# Editing a minibinder against a Bacteroidales Hpt domain

The binder covers a mostly helical surface of an Hpt domain-containing protein from a Bacteroidales bacterium, where hydrophobic side chains lie among polar and charged ones.

Target sequence: MNRKFKYVKLSYLKELSEESNDFIAEMINIFIRQVPVYITNMNKYLKDRNYEALNREAHTAKSSAMVFNMEETAEILKEIELTANDNNRNSISALISKAGNELNLACRELTDYLSEITNS

Starting sequence of the 81-residue minibinder: MTEEDRKFIRELMAIVDKLRKYLIELSDEDIDKLGEEAKAIFEKYPNAGPEDTRDFLKLFFEGLVPLKKEERDEERAKEAA

Computed backbone of the complex, before any changes:
Amino acid sequence: MNRKFKYVKLSYLKELSEESNDFIAEMINIFIRQVPVYITNMNKYLKDRNYEALNREAHTAKSSAMVFNMEETAEILKEIELTANDNNRNSISALISKAGNELNLACRELTDYLSEITNS
Amino acid sequence: MTEEDRKFIRELMAIVDKLRKYLIELSDEDIDKLGEEAKAIFEKYPNAGPEDTRDFLKLFFEGLVPLKKEERDEERAKEAA
Repeated sequence: MNRKFKYVKLSYLKELSEESNDFIAEMINIFIRQVPVYITNMNKYLKDRNYEALNREAHTAKSSAMVFNMEETAEILKEIELTANDNNRNSISALISKAGNELNLACRELTDYLSEITNS
Repeated sequence: MTEEDRKFIRELMAIVDKLRKYLIELSDEDIDKLGEEAKAIFEKYPNAGPEDTRDFLKLFFEGLVPLKKEERDEERAKEAA
């Protein structure tokens, strides 16, 4: 019924927050706000060949994904962080797209969950 | 999670509770002060929490301050209408 997550697991977030719905909601709202920024910035830094900034952005997105137990997405972001260079730009672009799609789908799942815990 | 980790998280949660419960009445200075209190909690517990959790919580509080000011202003506008 309330377990329609394919990309997200909330068990760690619930443990972290001692199941406070207010805290959970605030953390979800920030995640949803940040996902478009991660995607936009990673694509921009790859286009600009700014691998230092790309690595930092991928690392930050990975940390966020880990809090939401998005293990497969986190592995994609880790690969971007650790391997991006001038020789693999097309492969990295595809990884950004794949991680970005998964992050966007997670945001949809989390938006639905927010409606549930705020009784809306 | 260690006992220190739980104290760290609970102190941060107390900041979020203050922001949530009294939001419409908080000034910019009040919200900024709560953001600074959160930064002080990170310094008080420099090794608490798993690395990914600490990294996310830092970003969370950096985003929370401007977000709460926006939410407060929107809520004030709704009540004025």

Binder helix 1 runs along target L16, F23 and nearby acidic residues. Helix 3 sets F56 and F60 against a hydrophobic patch that includes target M27, I30 and V67, while binder D52 pairs with target K62.

All structures and outcomes here are computational predictions, not experimental measurements. Each mutant is compared with its parent, the best design so far, and every edited position belongs to the binder.

## L to Q at position 57

With L to Q at position 57, the modelled interface deteriorates sharply. L57, on helix 3, only grazes target M27, and the mutant cannot be placed reliably, so contacts offer no explanation. Leucine may support the binder's own fold, and it stays.

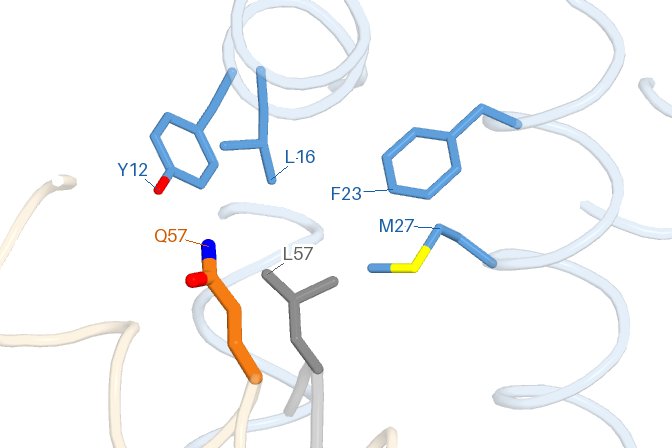
L to Q at position 57 (old side chain gray, new orange), with target Y12, L16, F23 and M27 in blue. Here and below, any dashes link polar atoms that lie close in one sampled model; only those that persist from model to model count as bonds in the text.

## F to M at position 60

The modelled interface improves with F to M at position 60. Both side chains reach from helix 3 to target F23, E26, M27 and I30. Flexible methionine may let its neighbors settle differently: binder F56 gains target F31 and binder L57 gains target F23, although contacts with target H59 and T60 are lost. This mutant becomes the parent.

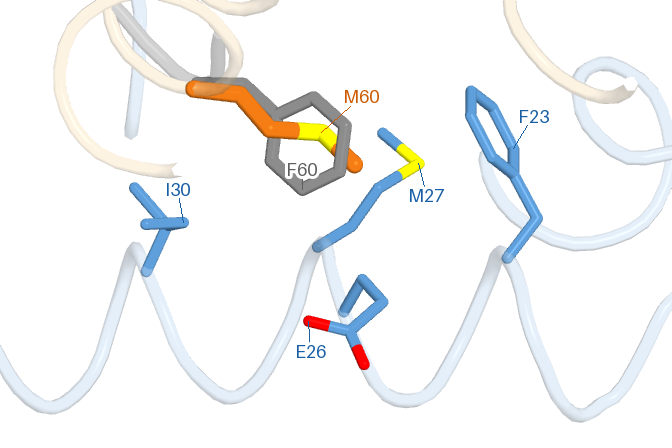
F to M at position 60, with target F23, E26, M27 and I30.

## F to L at position 56

F to L at position 56 makes the modelled interface much worse. The ring, on helix 3, touches target M27, I30, F31, S64, V67 and F68, whereas leucine reaches only S63, S64 and V67. Binder D52 also loses its bonds to target K62 and S63. Leucine seems too small for this hydrophobic site, and F56 is kept.

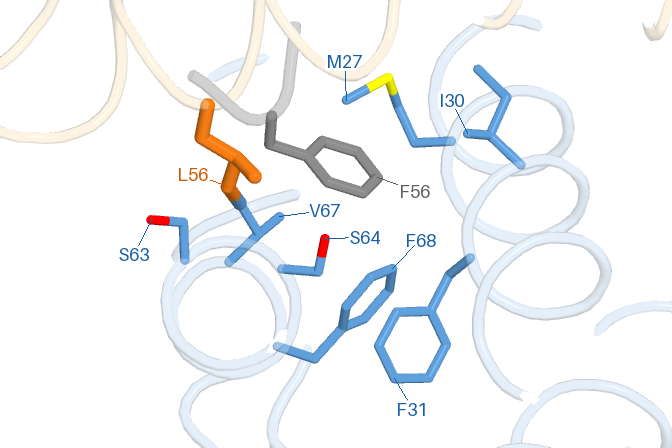
F to L at position 56, with target M27, I30, F31, S63, S64, V67 and F68.

## M to F at position 1, I to Y at 9, M to Y at 13

These three aromatic edits together cause a large deterioration of the modelled interface. At the N-terminus, F1 keeps target L16 and adds Y12 and E15. On helix 1, Y9 still meets target L16, while Y13 keeps target F23 but loses S17. Binder L57 also leaves target F23. The rings may fit poorly, but none can be blamed individually. The parent stands.

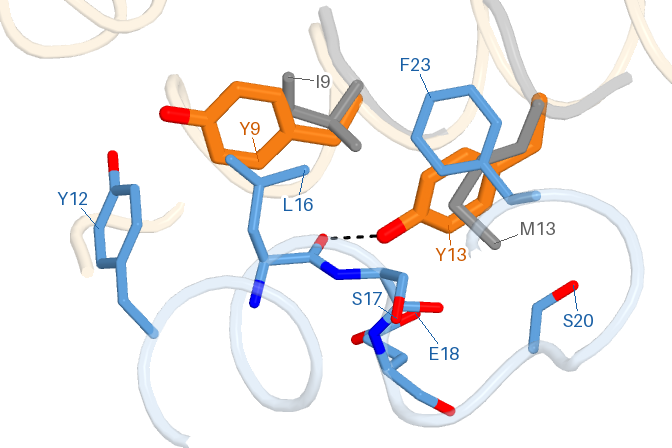
M to Y at position 13 and I to Y at 9, near target L16, S17 and F23.

## L to G at position 12

After L to G at position 12, the modelled interface deteriorates severely. Either residue merely skims target F23, yet binder D52 loses target K62 and S63, while contacts appear at target H59 and Y38. Glycine removes a side chain and favors helices poorly, so it may unsettle helix 1 and act indirectly. L12 remains.

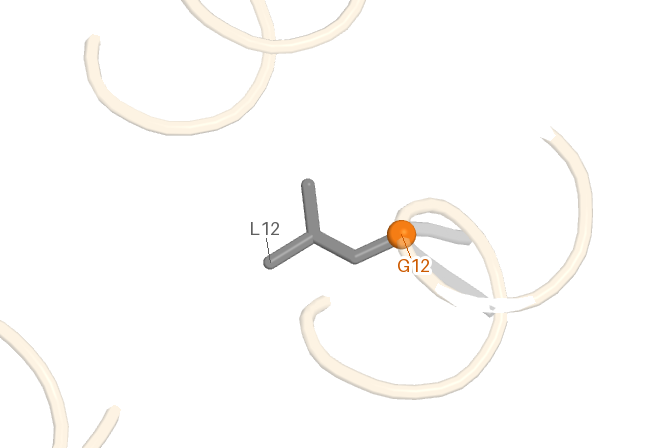
L to G at position 12, with no target residue near enough to draw.

## D to Y at position 55

D to Y at position 55 leaves the modelled interface about the same. On helix 3, aspartate only brushes target H59 and S63. Tyrosine lies against both and against T60, to which it also hydrogen-bonds. The added contact brings no clear predicted benefit, and the parent keeps D55.

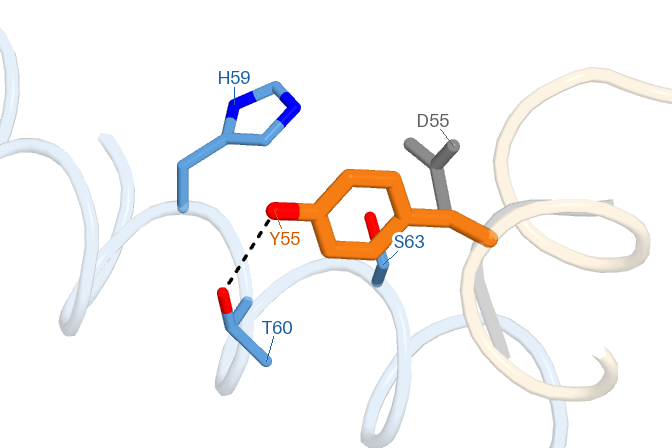
D to Y at position 55, with target H59, T60 and S63.

## M to F at position 13, D to K at 17, E to Y at 51

The modelled interface deteriorates greatly under these three edits. Binder F13 keeps target F23 but loses S17, as tyrosine does at this position. K17, on helix 1, removes a negative charge near target D22 without forming a lasting contact. On helix 3, Y51 trades a faint touch on target H59 for contact with Y12 and a hydrogen bond to E15.

Elsewhere, the hydrogen bond between binder D52 and target S63 gives way to one involving the backbone. A ring at position 13 is a plausible cause, but it is not tested alone. No edit is kept.

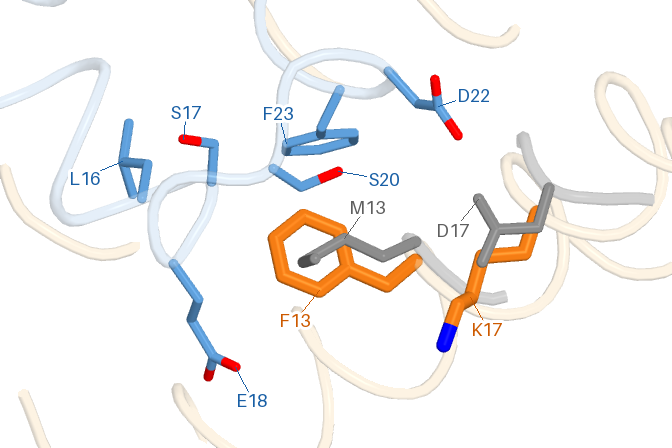
M to F at position 13 and D to K at 17, near target S17, D22 and F23.

## M to I at position 60

M to I at position 60 brings a steep decline in the modelled interface. Isoleucine holds target M27 and I30 but gives up F23 and E26. Its shorter, beta-branched side chain probably cannot span the patch that methionine and phenylalanine both cover. The parent is unchanged.

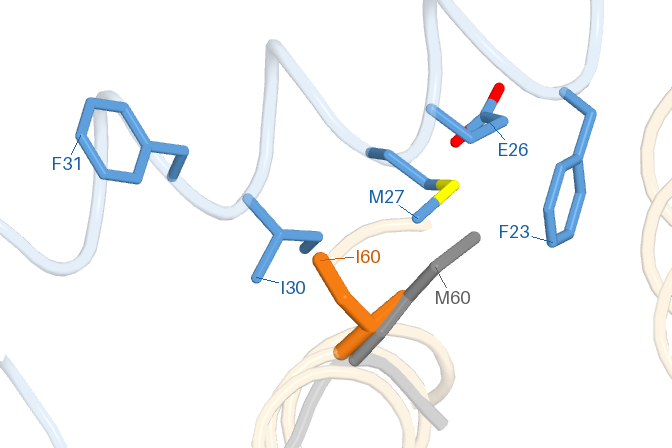
M to I at position 60, with target F23, E26, M27, I30 and F31.

## F to L at position 56, L to I at 59, F to Q at 61

When these helix 3 edits are combined, the modelled interface deteriorates badly. L56 retains only target V67, I59 loses leucine's contact with target Q34, and Q61 loses the ring's contact with target F23. The salt bridge from binder D52 also disappears. The edit at 56 is very damaging alone, so the cost of the others is unclear. All are discarded.

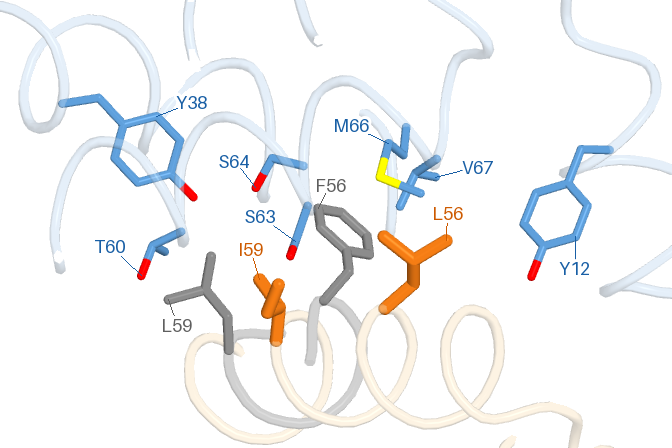
F to L at position 56 and L to I at 59, near target Y38, T60, S64 and V67.

## G to N at position 63

G to N at position 63 improves the modelled interface. Glycine lightly touches target I30, and asparagine adds only a glancing contact with Q34, which explains little. Replacing a flexible glycine may steady helix 3. N63 joins M60 in the new parent.

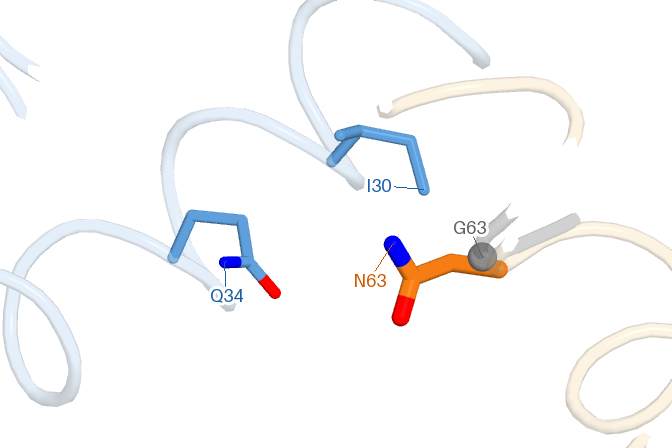
G to N at position 63, with target I30 and Q34.

## L to A at position 59

With L to A at position 59, the modelled interface becomes far worse. Leucine rests against target I30 and Q34, while alanine scarcely reaches T60. Binder F56 and M60 lose hydrophobic contacts too, and a salt bridge from binder E70 to target R33 does not compensate. Leucine's bulk probably helps seat helix 3, and it is retained.

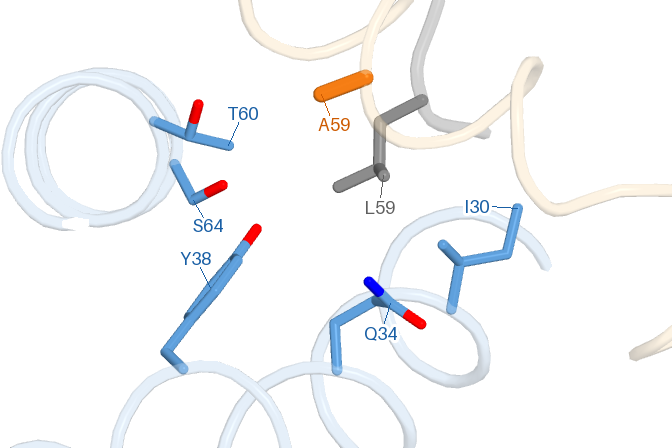
L to A at position 59, with target I30, Q34, Y38, T60 and S64.

## R to K at position 20

The modelled interface holds roughly steady with R to K at position 20. Arginine, on helix 1, forms salt bridges with target D22 and E26, while lysine simply touches D22. Binder F61 gains contact with target F23. The bridges appear dispensable, at least while a positive charge remains, but the parent keeps R20.

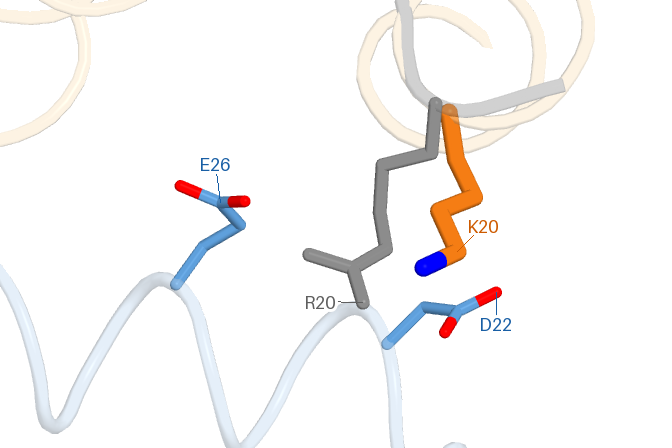
R to K at position 20, with target D22 and E26.

## F to L at position 56, alongside N63

On the parent carrying N63, F to L at position 56 again makes the modelled interface deteriorate sharply. Leucine keeps target M27, S64 and V67 but misses I30, F31 and F68. Binder D52 again loses its bonds to target K62 and S63, suggesting that the ring also helps position this polar neighbor. F56 stays.

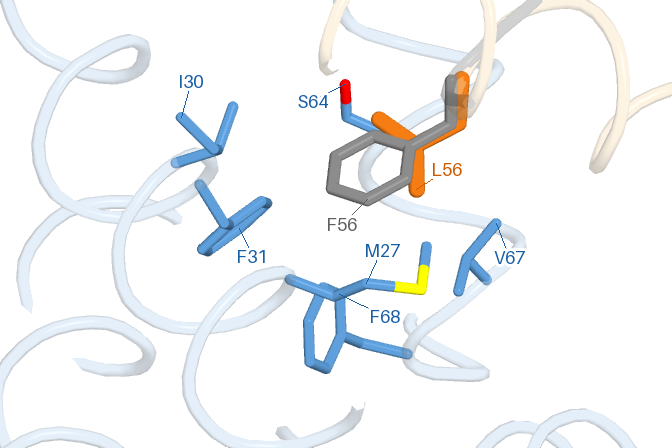
F to L at position 56, with target M27, I30, F31, S64, V67 and F68.

## G to L at position 49

G to L at position 49 makes little difference to the modelled interface. This loop glycine has no persistent partner, whereas leucine reaches target L16. Binder M1 and I9 gain contacts, and R20 sits less closely against target E26. Extra hydrophobic contact here seems to add little, and the edit is dropped.

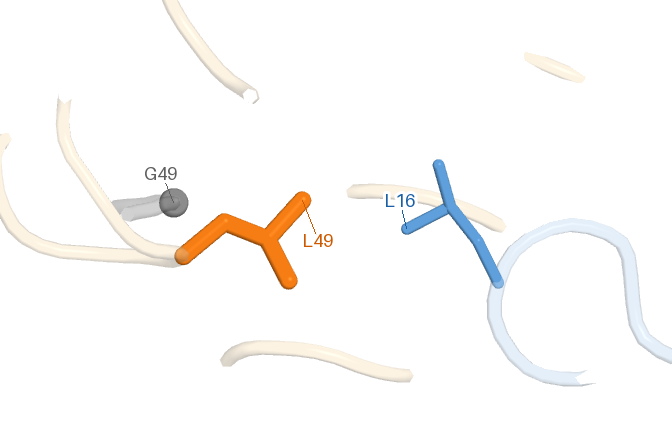
G to L at position 49, with target L16.

## K to A at position 33, F to L at 42, M to F at 60

With these three edits, the modelled interface improves. Positions 33 and 42, on helix 2, have no stable target contact before or after, and the restored F60 meets the same target residues as methionine. Binder L59 gains target T60, binder N63 settles against target I30, and binder D17 no longer lies near the like charge of target D22. Binder F56 loses target I30 and F31.

Since methionine is favored in the earlier setting, the helix 2 edits or N63 may change how the binder packs, but no edit can be credited alone. All three are carried forward.

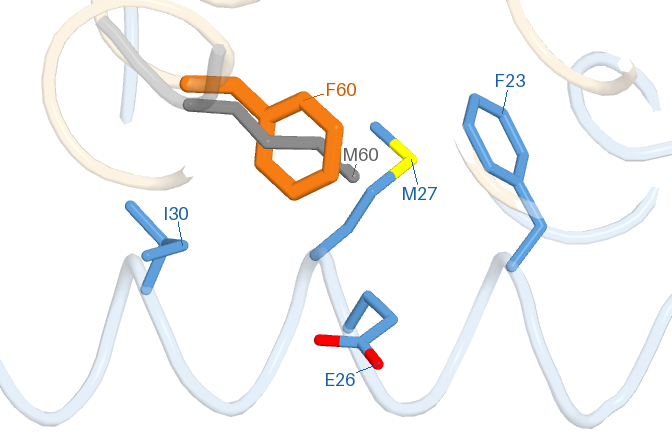
M to F at position 60, with target F23, E26, M27 and I30.

## M to R at position 13, R to K at 20, T to I at 53

This combination makes the modelled interface deteriorate heavily. Binder R13 keeps methionine's contacts, adding a salt bridge to target E18 and a hydrogen bond to the backbone of target S17. K20 pairs with target D22 but loses E26. On helix 3, I53 gains target V67 but lacks the hydroxyl that bonds to target Y12. Binder D52 also loses target K62 and S63. These polar losses may outweigh the gains, though the edits' effects cannot be separated. The parent stands.

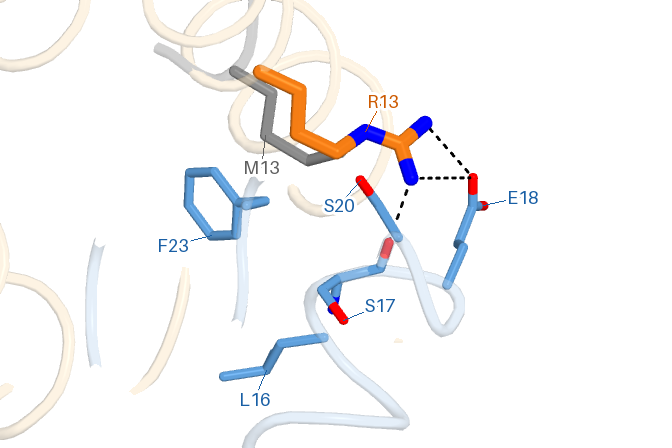
M to R at position 13, with target L16, S17, E18, S20 and F23.

## The resulting design

The best design carries K to A at position 33, F to L at 42 and G to N at 63, with position 60 back at phenylalanine. Its modelled interface is confidently predicted and greatly improved over the start.

Final sequence: MTEEDRKFIRELMAIVDKLRKYLIELSDEDIDALGEEAKAILEKYPNAGPEDTRDFLKLFFENLVPLKKEERDEERAKEAA

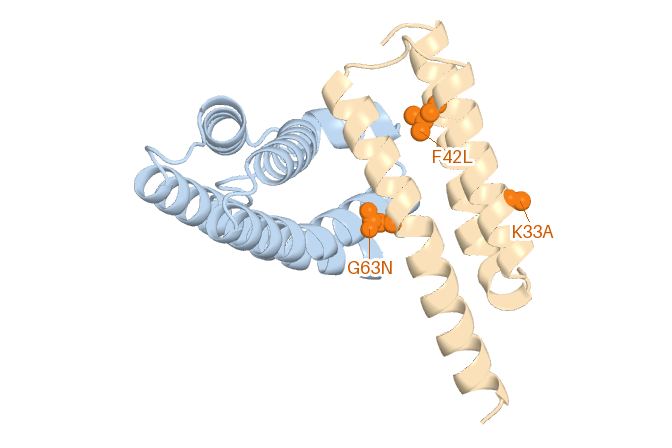
The final complex, with the target pale blue, the binder pale orange and side chains that differ from the start as orange spheres.

## What this target wants from a binder

The predictions favor large hydrophobic side chains on helix 3: phenylalanine at 56 against target M27, V67 and F68, leucine at 59, and phenylalanine or methionine at 60 to span target F23 through I30. The better designs also preserve the polar links from binder D52 to target K62 and S63, and from binder T53 to target Y12. On helix 1, they keep M13 against target S17 and F23, and a positive charge at 20 near target D22.

Residues with little target contact matter too: the models prefer leucine at 12 and 57, asparagine over glycine at 63, and A33 and L42 in combination with F60. They argue against shrinking 56 or 59, against isoleucine at 60 and, less certainly, against rings or arginine at 13. Adding contacts through tyrosine at 55 or leucine at 49 gives no clear predicted gain.